Target, an endonuclease: MTRINTIDPSLLLNEHLIAELRELPRIPNAVLSGKAKINLSKIPAVYTLGTGHVTFFYNKLGYLRDRHVALRAEYLTRNGKEYMDGAYEDFDLSPLSNSLFHRHLCADWQPTPESVKINVERIRERFELRKRAYRFGTEIINDEAAWDTYYEKLKEKYDFL

Starting nanobody: QVQLQESGGGTVQPGGSLKLSCSAAPETWSRIVMAGWFRQAPGQEREFVAGINRKDGSTYYADSVKGRFTISRDNAMNAVYLQMNSVKAEDTAVYYCAAEVSTSPTNPFDFESYWGQGTQVTVSS

The two are predicted to dock like this:
């Protein structure tokens, strides 16, 4: 399953940071390899977690490139070393950005307040169903007080929460 | 060296139809990866209209023309066509054929880009 979060990488739970580092390259790689069928008329107008999640990003590959860089930088900050010691698959958008017909797929995007709220609500839902403790940096989020502390950090970044 | 021959431009009434053609020499045609149409209205930047993959026929459209315009290709005639239906005043522009012509037998993203000279389409009542 491929999930792109909209929360600033500095505020991702450890598990979500690692999962997204693993999963994000799948989208641009599917486009670059030709496995993705691009139909611009079917690209959703809004971010969702369900149907259309992956196709939403098919024309926002510039955003994904920048987010991937930021995710890697955050992992390095938290762990003092590069994700997988730098041994992971990277992607290069130049084949698309050099094309008259495909360069529009390399667009930027800005997460909307609604997209951030969707991800915060999903994290809260997963926390309520928790099978194990979640981590934010070195902090363990295992009860409501720890959750409230984490949520206050989200509110410091996102004034619409 | 590479020449794209456009035709079919002209004046058309709102709601009418027009068909543009773009052809290439057979040896150029066999190396085309992507071909399509861009347009430029006065004072505007050139904008994408439609594209087609020569080999598999996959099509791509700008939102502004989706459902009204149809791009197609004919490998026997070495040509790409743009069928313009339900035309509107905002479709008035110079239309340019463009092609990405392969410079590598193994990598479709190793190409050079070529443009036609443009053909005027004018939508007026």
């Amino acid at each position: 399953m491929t999930r792109i979060n909209t929360i600033d990488p500095s505020l991702l739970l450890n598990e979500h940071l690692i999962a997204e580092l693993r999963e994000l390259p799948r989208i641009p790689n599917a486009v670059l390899s030709g496995k993705a069928k691009i139909n611009l008329s079917k690209i959703p107008a809004v971010y969702t977690l369900g149907t259309g999640h992956v196709t939403f990003f098919y024309n926002k590959l510039g955003y994904l490139r920048d987010r991937h860089v930021a995710l890697r930088a955050e992992y390095l900050t938290r762990n003092g070393k590069e994700y997988m010691d730098g041994a992971y698959e990277d992607f290069d958008l130049s084949p698309l950005s050099n094309s008259l017909f495909h360069r529009h797929l390399c667009a930027d995007w800005q997460p909307t307040p609604e997209s951030v709220k969707i991800n915060v609500e999903r994290i809260r839902e997963r926390f309520e169903l928790r099978k194990r403790a979640y981590r934010f940096g070195t902090e363990i989020i295992n009860d409501e007080a720890a959750w409230d502390t984490y949520y206050e950090k989200l509110k410091e970044k996102y004034d619409f929460l | 060296q590479v020449q794209l021959q456009e035709s079919g431009g002209g004046t058309v009434q709102p709601g009418g139809s027009l068909k543009l053609s773009c052809s290439a020499a057979p040896e150029t045609w066999s190396r085309i990866v992507m071909a399509g149409w861009f347009r430029q209205a006065p004072g505007q930047e050139r904008e994408f209209v439609a594209g087609i993959n020569r080999k598999d026929g996959s099509t791509y459209y700008a939102d502004s023309v989706k459902g009204r315009f149809t791009i197609s290709r004919d490998n026997a005639m070495n040509a790409v066509y743009l069928q313009m239906n339900s035309v509107k005043a905002e479709d008035t522009a110079v239309y340019y054929c463009a092609a990405e012509v392969s410079t590598s037998p193994t990598n479709p993203f190793d190409f050079e880009s070529y443009w036609g000279q443009g053909t005027q389409v004018t939508v007026s009542s």

The site centres on the target's S99, L100 and F101 loop, flanked by helical residues P95, L96, N98 and H102. The nanobody meets it with M34 in CDR1, framework residues F38, F48 and W115, and E100, F109, F111 and S113 in CDR3. Numbering is sequential along each chain, with no antibody scheme.

Every structure and outcome here is a computer prediction, not a laboratory measurement. Each candidate is compared with the parent sequence, the best design so far.

Q: Binder M34 rests against target F101 and H102, binder G36 grazes target F101, and binder Y60, in CDR2, grazes target I38 and H102. Is M34Y + G36L + Y60H predicted to be at least as good as the parent sequence?

A: Yes, it surpasses it and is carried forward. Y34 keeps methionine's contacts and adds a hydrogen bond to target H102, while L36 lies against target L100 and F101. H60 reaches target L40, F101 and H104 and hydrogen-bonds to the F101 backbone.

Elsewhere, binder E100 gains packing with target L100 and a hydrogen bond to the F101 backbone, and binder F109 reaches target H102. Binder F38, F48 and E100 lose their packing against target F101. A closer fit around the hydrophobic loop may explain the gain, but no single replacement can be credited.

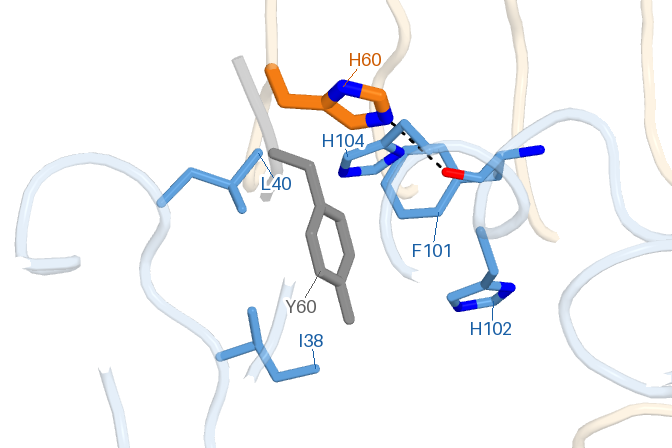
Binder Y60H is shown with target I38, L40, F101, H102 and H104, with the old side chain gray, the new one orange and target residues blue. Only one of the repeated predictions is pictured each time, with dashes for its possible hydrogen bonds; some don't hold up in repeat predictions, and the text doesn't count them.

Q: Binder L36, in CDR1, sits against target L100 and F101. Is L36F predicted to strengthen or weaken the complex?

A: To weaken it greatly, leaving no reliable bound arrangement. The rigid ring is probably too bulky for the space leucine fills.

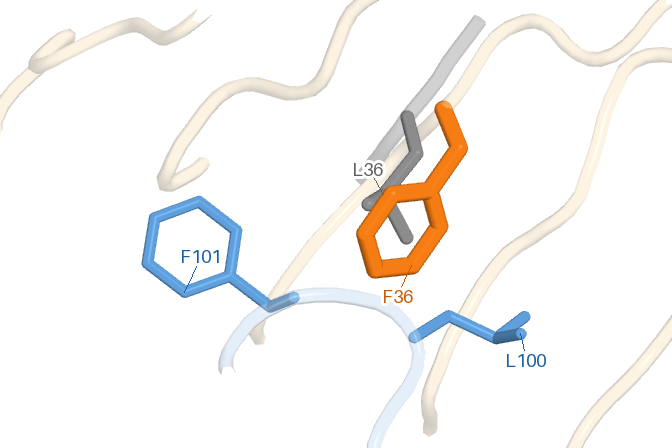
Binder L36F is shown with target L100 and F101.

Q: Binder G51, in CDR2, only brushes target F101. If we introduce G51S, should we expect improvement?

A: No, expect a steep decline. The binder cannot be placed with confidence. Glycine has no side chain, and there may be no room here even for serine's small one.

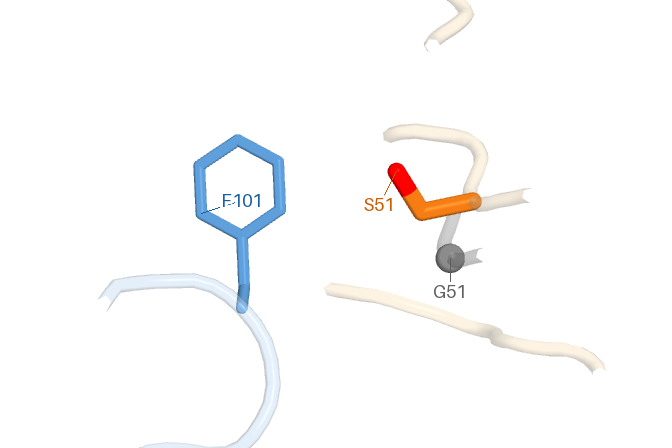
Binder G51S is shown with target F101.

Q: Binder N53, also in CDR2, makes glancing contact with target F101. Does N53R tighten or loosen the modelled complex?

A: It loosens it severely, and no dependable structure emerges. Arginine's length and charge may suit this hydrophobic neighbourhood poorly, though the contacts do not establish a cause.

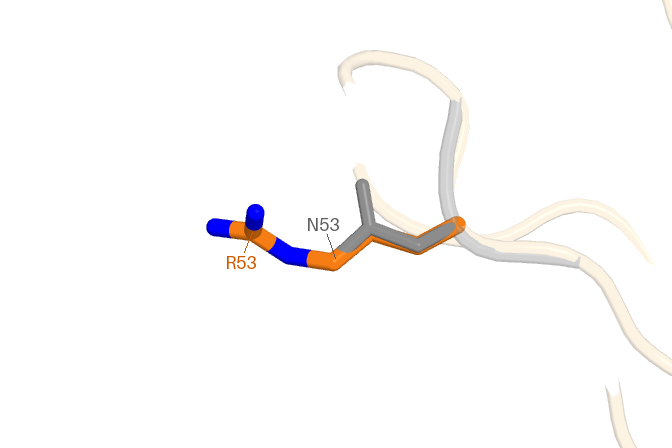
Binder N53R is shown, with no target residue close enough to draw.

Q: Binder L36 contacts target L100 and F101. True or false: L36A strengthens predicted binding.

A: False; predicted binding is far weaker, and the binder's placement is uncertain. Alanine probably leaves a gap beside the loop. Together with L36F, this suggests that the position needs a particular size as well as hydrophobicity.

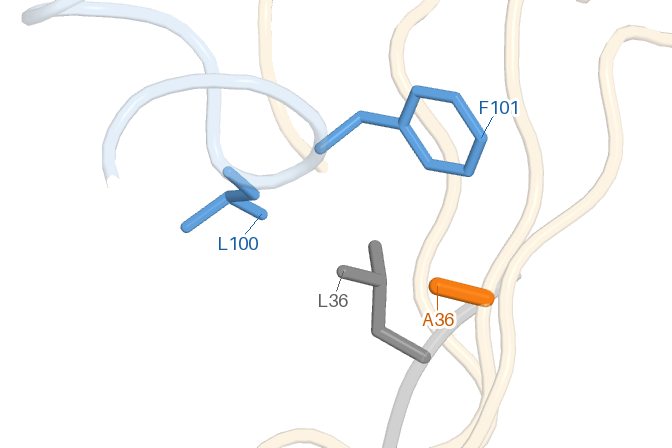
Binder L36A is shown with target L100 and F101.

Q: Binder N53 skims target F101. In CDR3, F111 skims target S99 and H102, and binder S113 skims target L100. Is N53R + F111Q + S113T expected at least to match the parent sequence?

A: No, it falls far short, with no trustworthy interface to inspect. N53R alone causes a large decline, so the other replacements cannot be judged from this candidate.

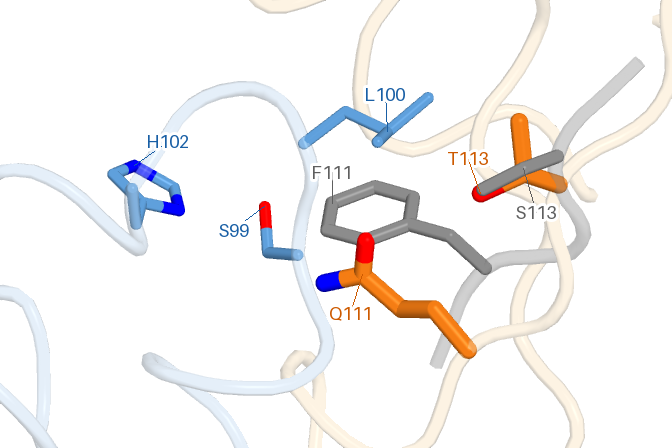
Binder F111Q + S113T is shown with target S99, L100 and H102.

Q: Binder F109, in CDR3, nestles against target L32, P95, L96 and H102. Does F109Y strengthen or weaken the predicted complex?

A: It strengthens it, and this candidate becomes the parent sequence. Y109 keeps those contacts and hydrogen-bonds to the backbone of target V31, while binder F111 settles against target H102. Tyrosine likely helps by adding a polar anchor without sacrificing the ring that covers this largely hydrophobic patch.

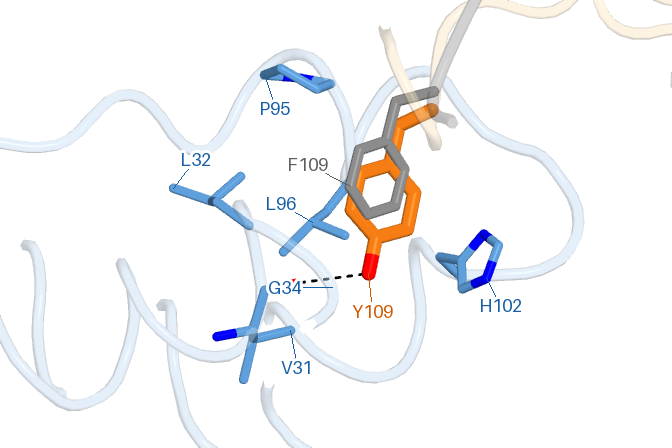
Binder F109Y is shown with target V31, L32, G34, P95, L96 and H102.

Q: Binder S113 now leans on target L100. Should we expect S113R to improve the binder?

A: No, expect a large decline, with no convincing bound structure. A long, charged side chain may crowd the target loop where serine fits easily.

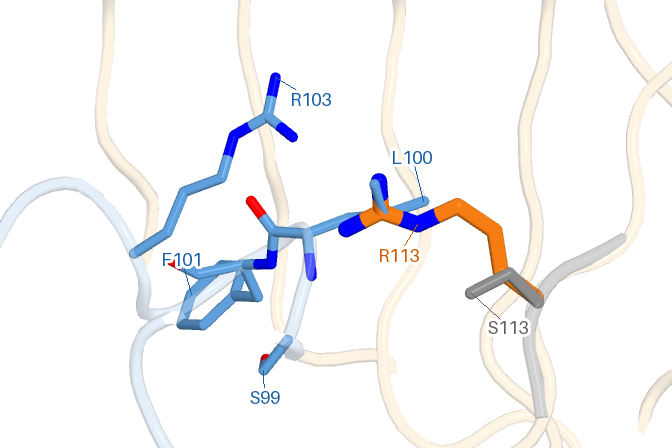
Binder S113R is laid onto the earlier design's pose, with target S99, L100, F101 and R103.

Q: Binder G51 lies just within reach of target F101. In the model, does G51D tighten or loosen the complex?

A: It loosens it sharply, leaving the binding geometry unresolved. Burying a charge could be costly, but neutral serine also fares badly, so lack of space or a need for glycine's backbone flexibility is the likelier shared cause.

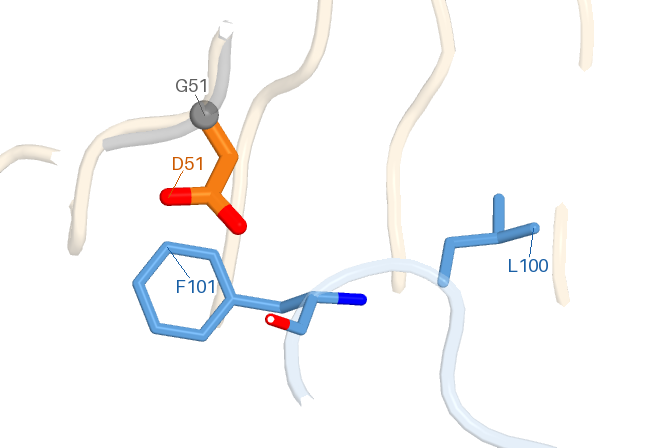
Binder G51D is laid onto the earlier design's pose, with target L100 and F101.

Q: Binder Y109 hydrogen-bonds to the target's V31 backbone and covers its L32, P95, L96 and H102. True or false: Y109R strengthens computed binding.

A: False; computed binding gets weaker. R109 keeps the bond to target V31 and the P95 contact, and hydrogen-bonds to H102, but loses packing against L32, L96 and H102. Binder F111 also loses its packing with target S99. Hydrogen bonds apparently cannot make up for the ring's hydrophobic coverage.

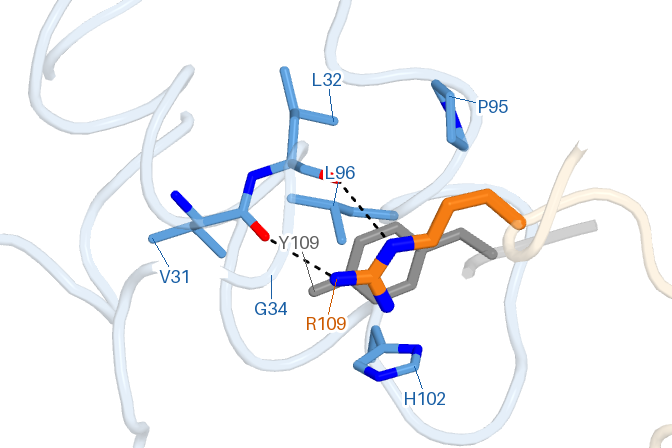
Binder Y109R is shown with target V31, L32, G34, P95, L96 and H102.

Q: The parent sequence retains Y109 on that same patch, bonded to target V31. Is Y109V predicted to do at least as well?

A: No, it falls short by a wide margin. V109 merely grazes target N98, and binder F111 no longer rests on target H102. Valine is hydrophobic, but seems too short to span the patch, and its side chain cannot hydrogen-bond.

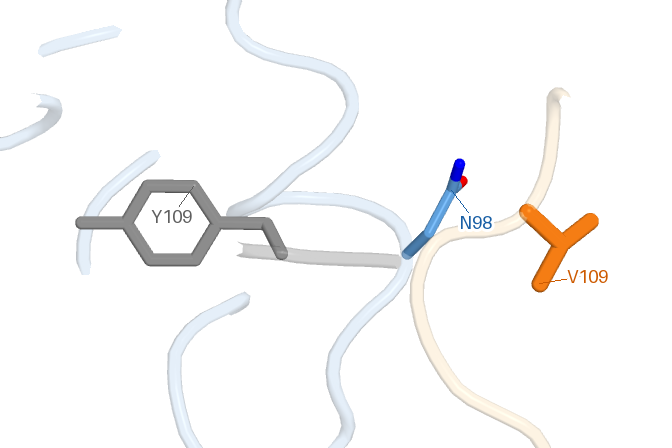
Binder Y109V is shown with target N98, the old binder laid onto the new pose.

Q: Binder N107, in CDR3, has no consistent contact with the target. Does N107H strengthen or weaken the modelled complex?

A: It strengthens it, and the replacement joins the parent sequence. H107 makes no consistent contact either, but binder Y109 gains packing against target V31. An indirect effect on CDR3's shape is plausible, though the contacts do not show how it would arise.

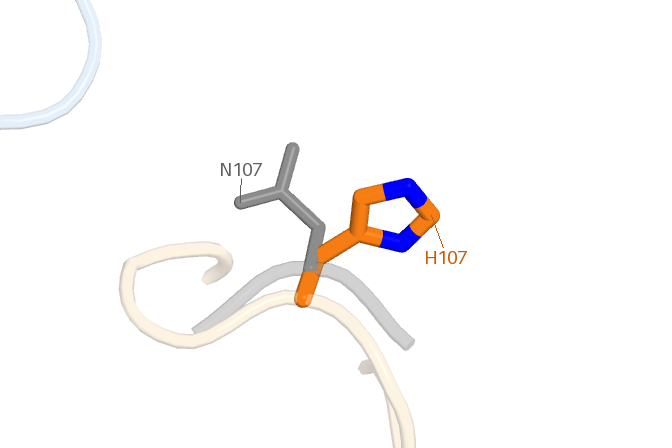
Binder N107H is shown, with no target residue near enough to draw.

Q: Binder E112, in CDR3, makes no lasting target contact. Should we expect improvement from E112D?

A: No, expect no meaningful change, so E112 stays. D112 also lacks a lasting contact, and shortening the side chain while keeping its charge probably disturbs little.

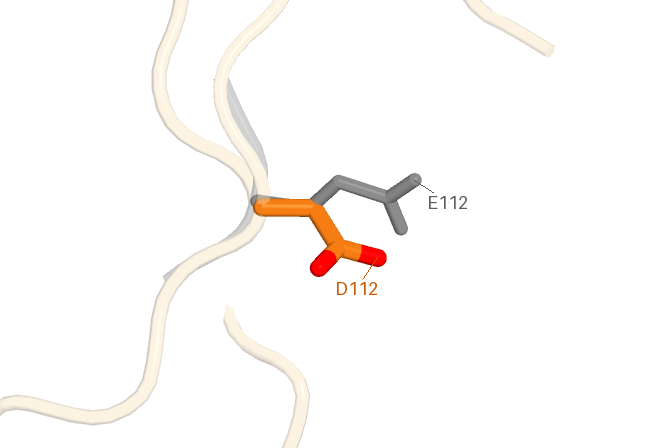
Binder E112D is shown, with no target residue within drawing range.

Q: Binder Y34 lies against target F101 and H102 and hydrogen-bonds to the latter. Does Y34T tighten or loosen the computed complex?

A: It loosens it. T34 still meets target F101 but loses H102, and binder Y109 loses its packing against target V31. Threonine has a hydroxyl too, but apparently lacks the reach and broad surface of tyrosine.

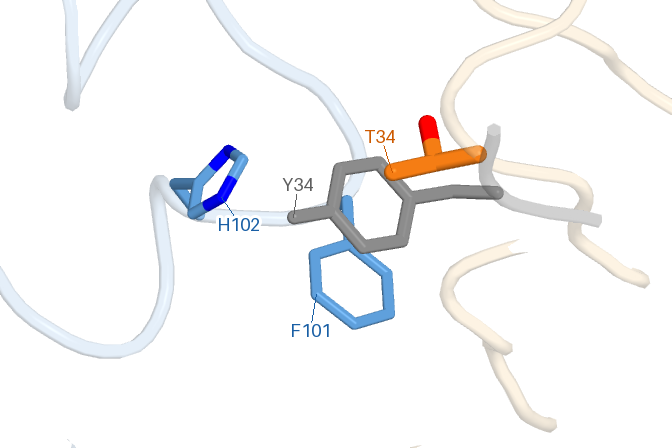
Binder Y34T is shown with target F101 and H102.

Q: Binder V101, in CDR3, has no persistent target contact. True or false: V101I strengthens predicted binding.

A: False; predicted binding is essentially unchanged, and the parent sequence stands. I101 forms no persistent contact either, so its extra carbon probably has little to offer the interface.

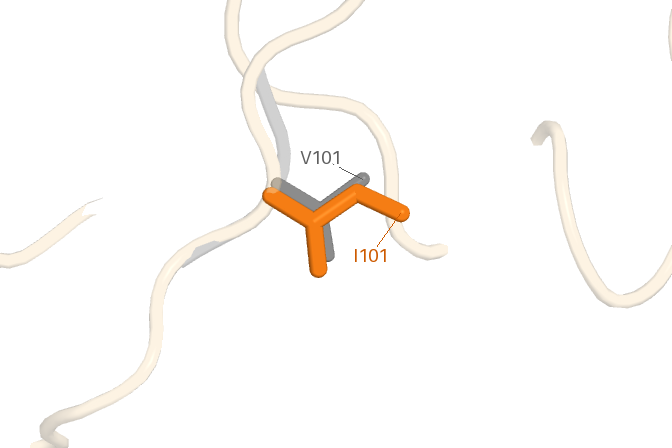
Binder V101I is shown, with no target residue close enough to include.

The best design carries M34Y + G36L + Y60H + N107H + F109Y. It is predicted to be far better than the start, with moderate confidence in its interface.

Final nanobody: QVQLQESGGGTVQPGGSLKLSCSAAPETWSRIVYALWFRQAPGQEREFVAGINRKDGSTHYADSVKGRFTISRDNAMNAVYLQMNSVKAEDTAVYYCAAEVSTSPTHPYDFESYWGQGTQVTVSS

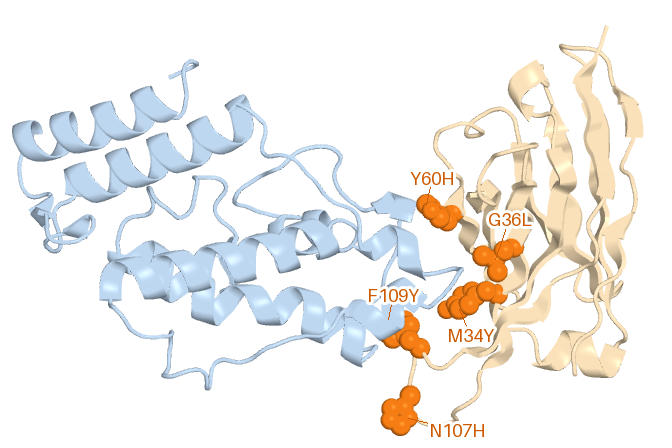
The whole final complex is shown with the target pale blue, the binder pale orange and side chains that differ from the start as orange spheres.

The predictions favor a binder that surrounds the target's L100 and F101 with well-fitted hydrophobic side chains, supported by hydrogen bonds. Binder position 36 suits a medium-sized leucine, while framework F38 and W115 cover target L100. Binder E100 hydrogen-bonds to target S99 and the backbone of target L100 and F101. Binder H60, never tested alone, ends up against target L40 and H104, hydrogen-bonded to the latter.

Tyrosine is favored at binder positions 34 and 109, where it combines ring packing with hydrogen bonds to target H102 and the target V31 backbone, respectively. In support, binder P108 meets target G34, and binder F111 meets target S99 and H102. Histidine at binder position 107 seems to help indirectly.

On the binder, the predictions argue against replacing G51 with serine or aspartate, putting alanine or phenylalanine at 36, shortening either tyrosine to a small branched residue, or introducing arginine at 53, 109 or 113.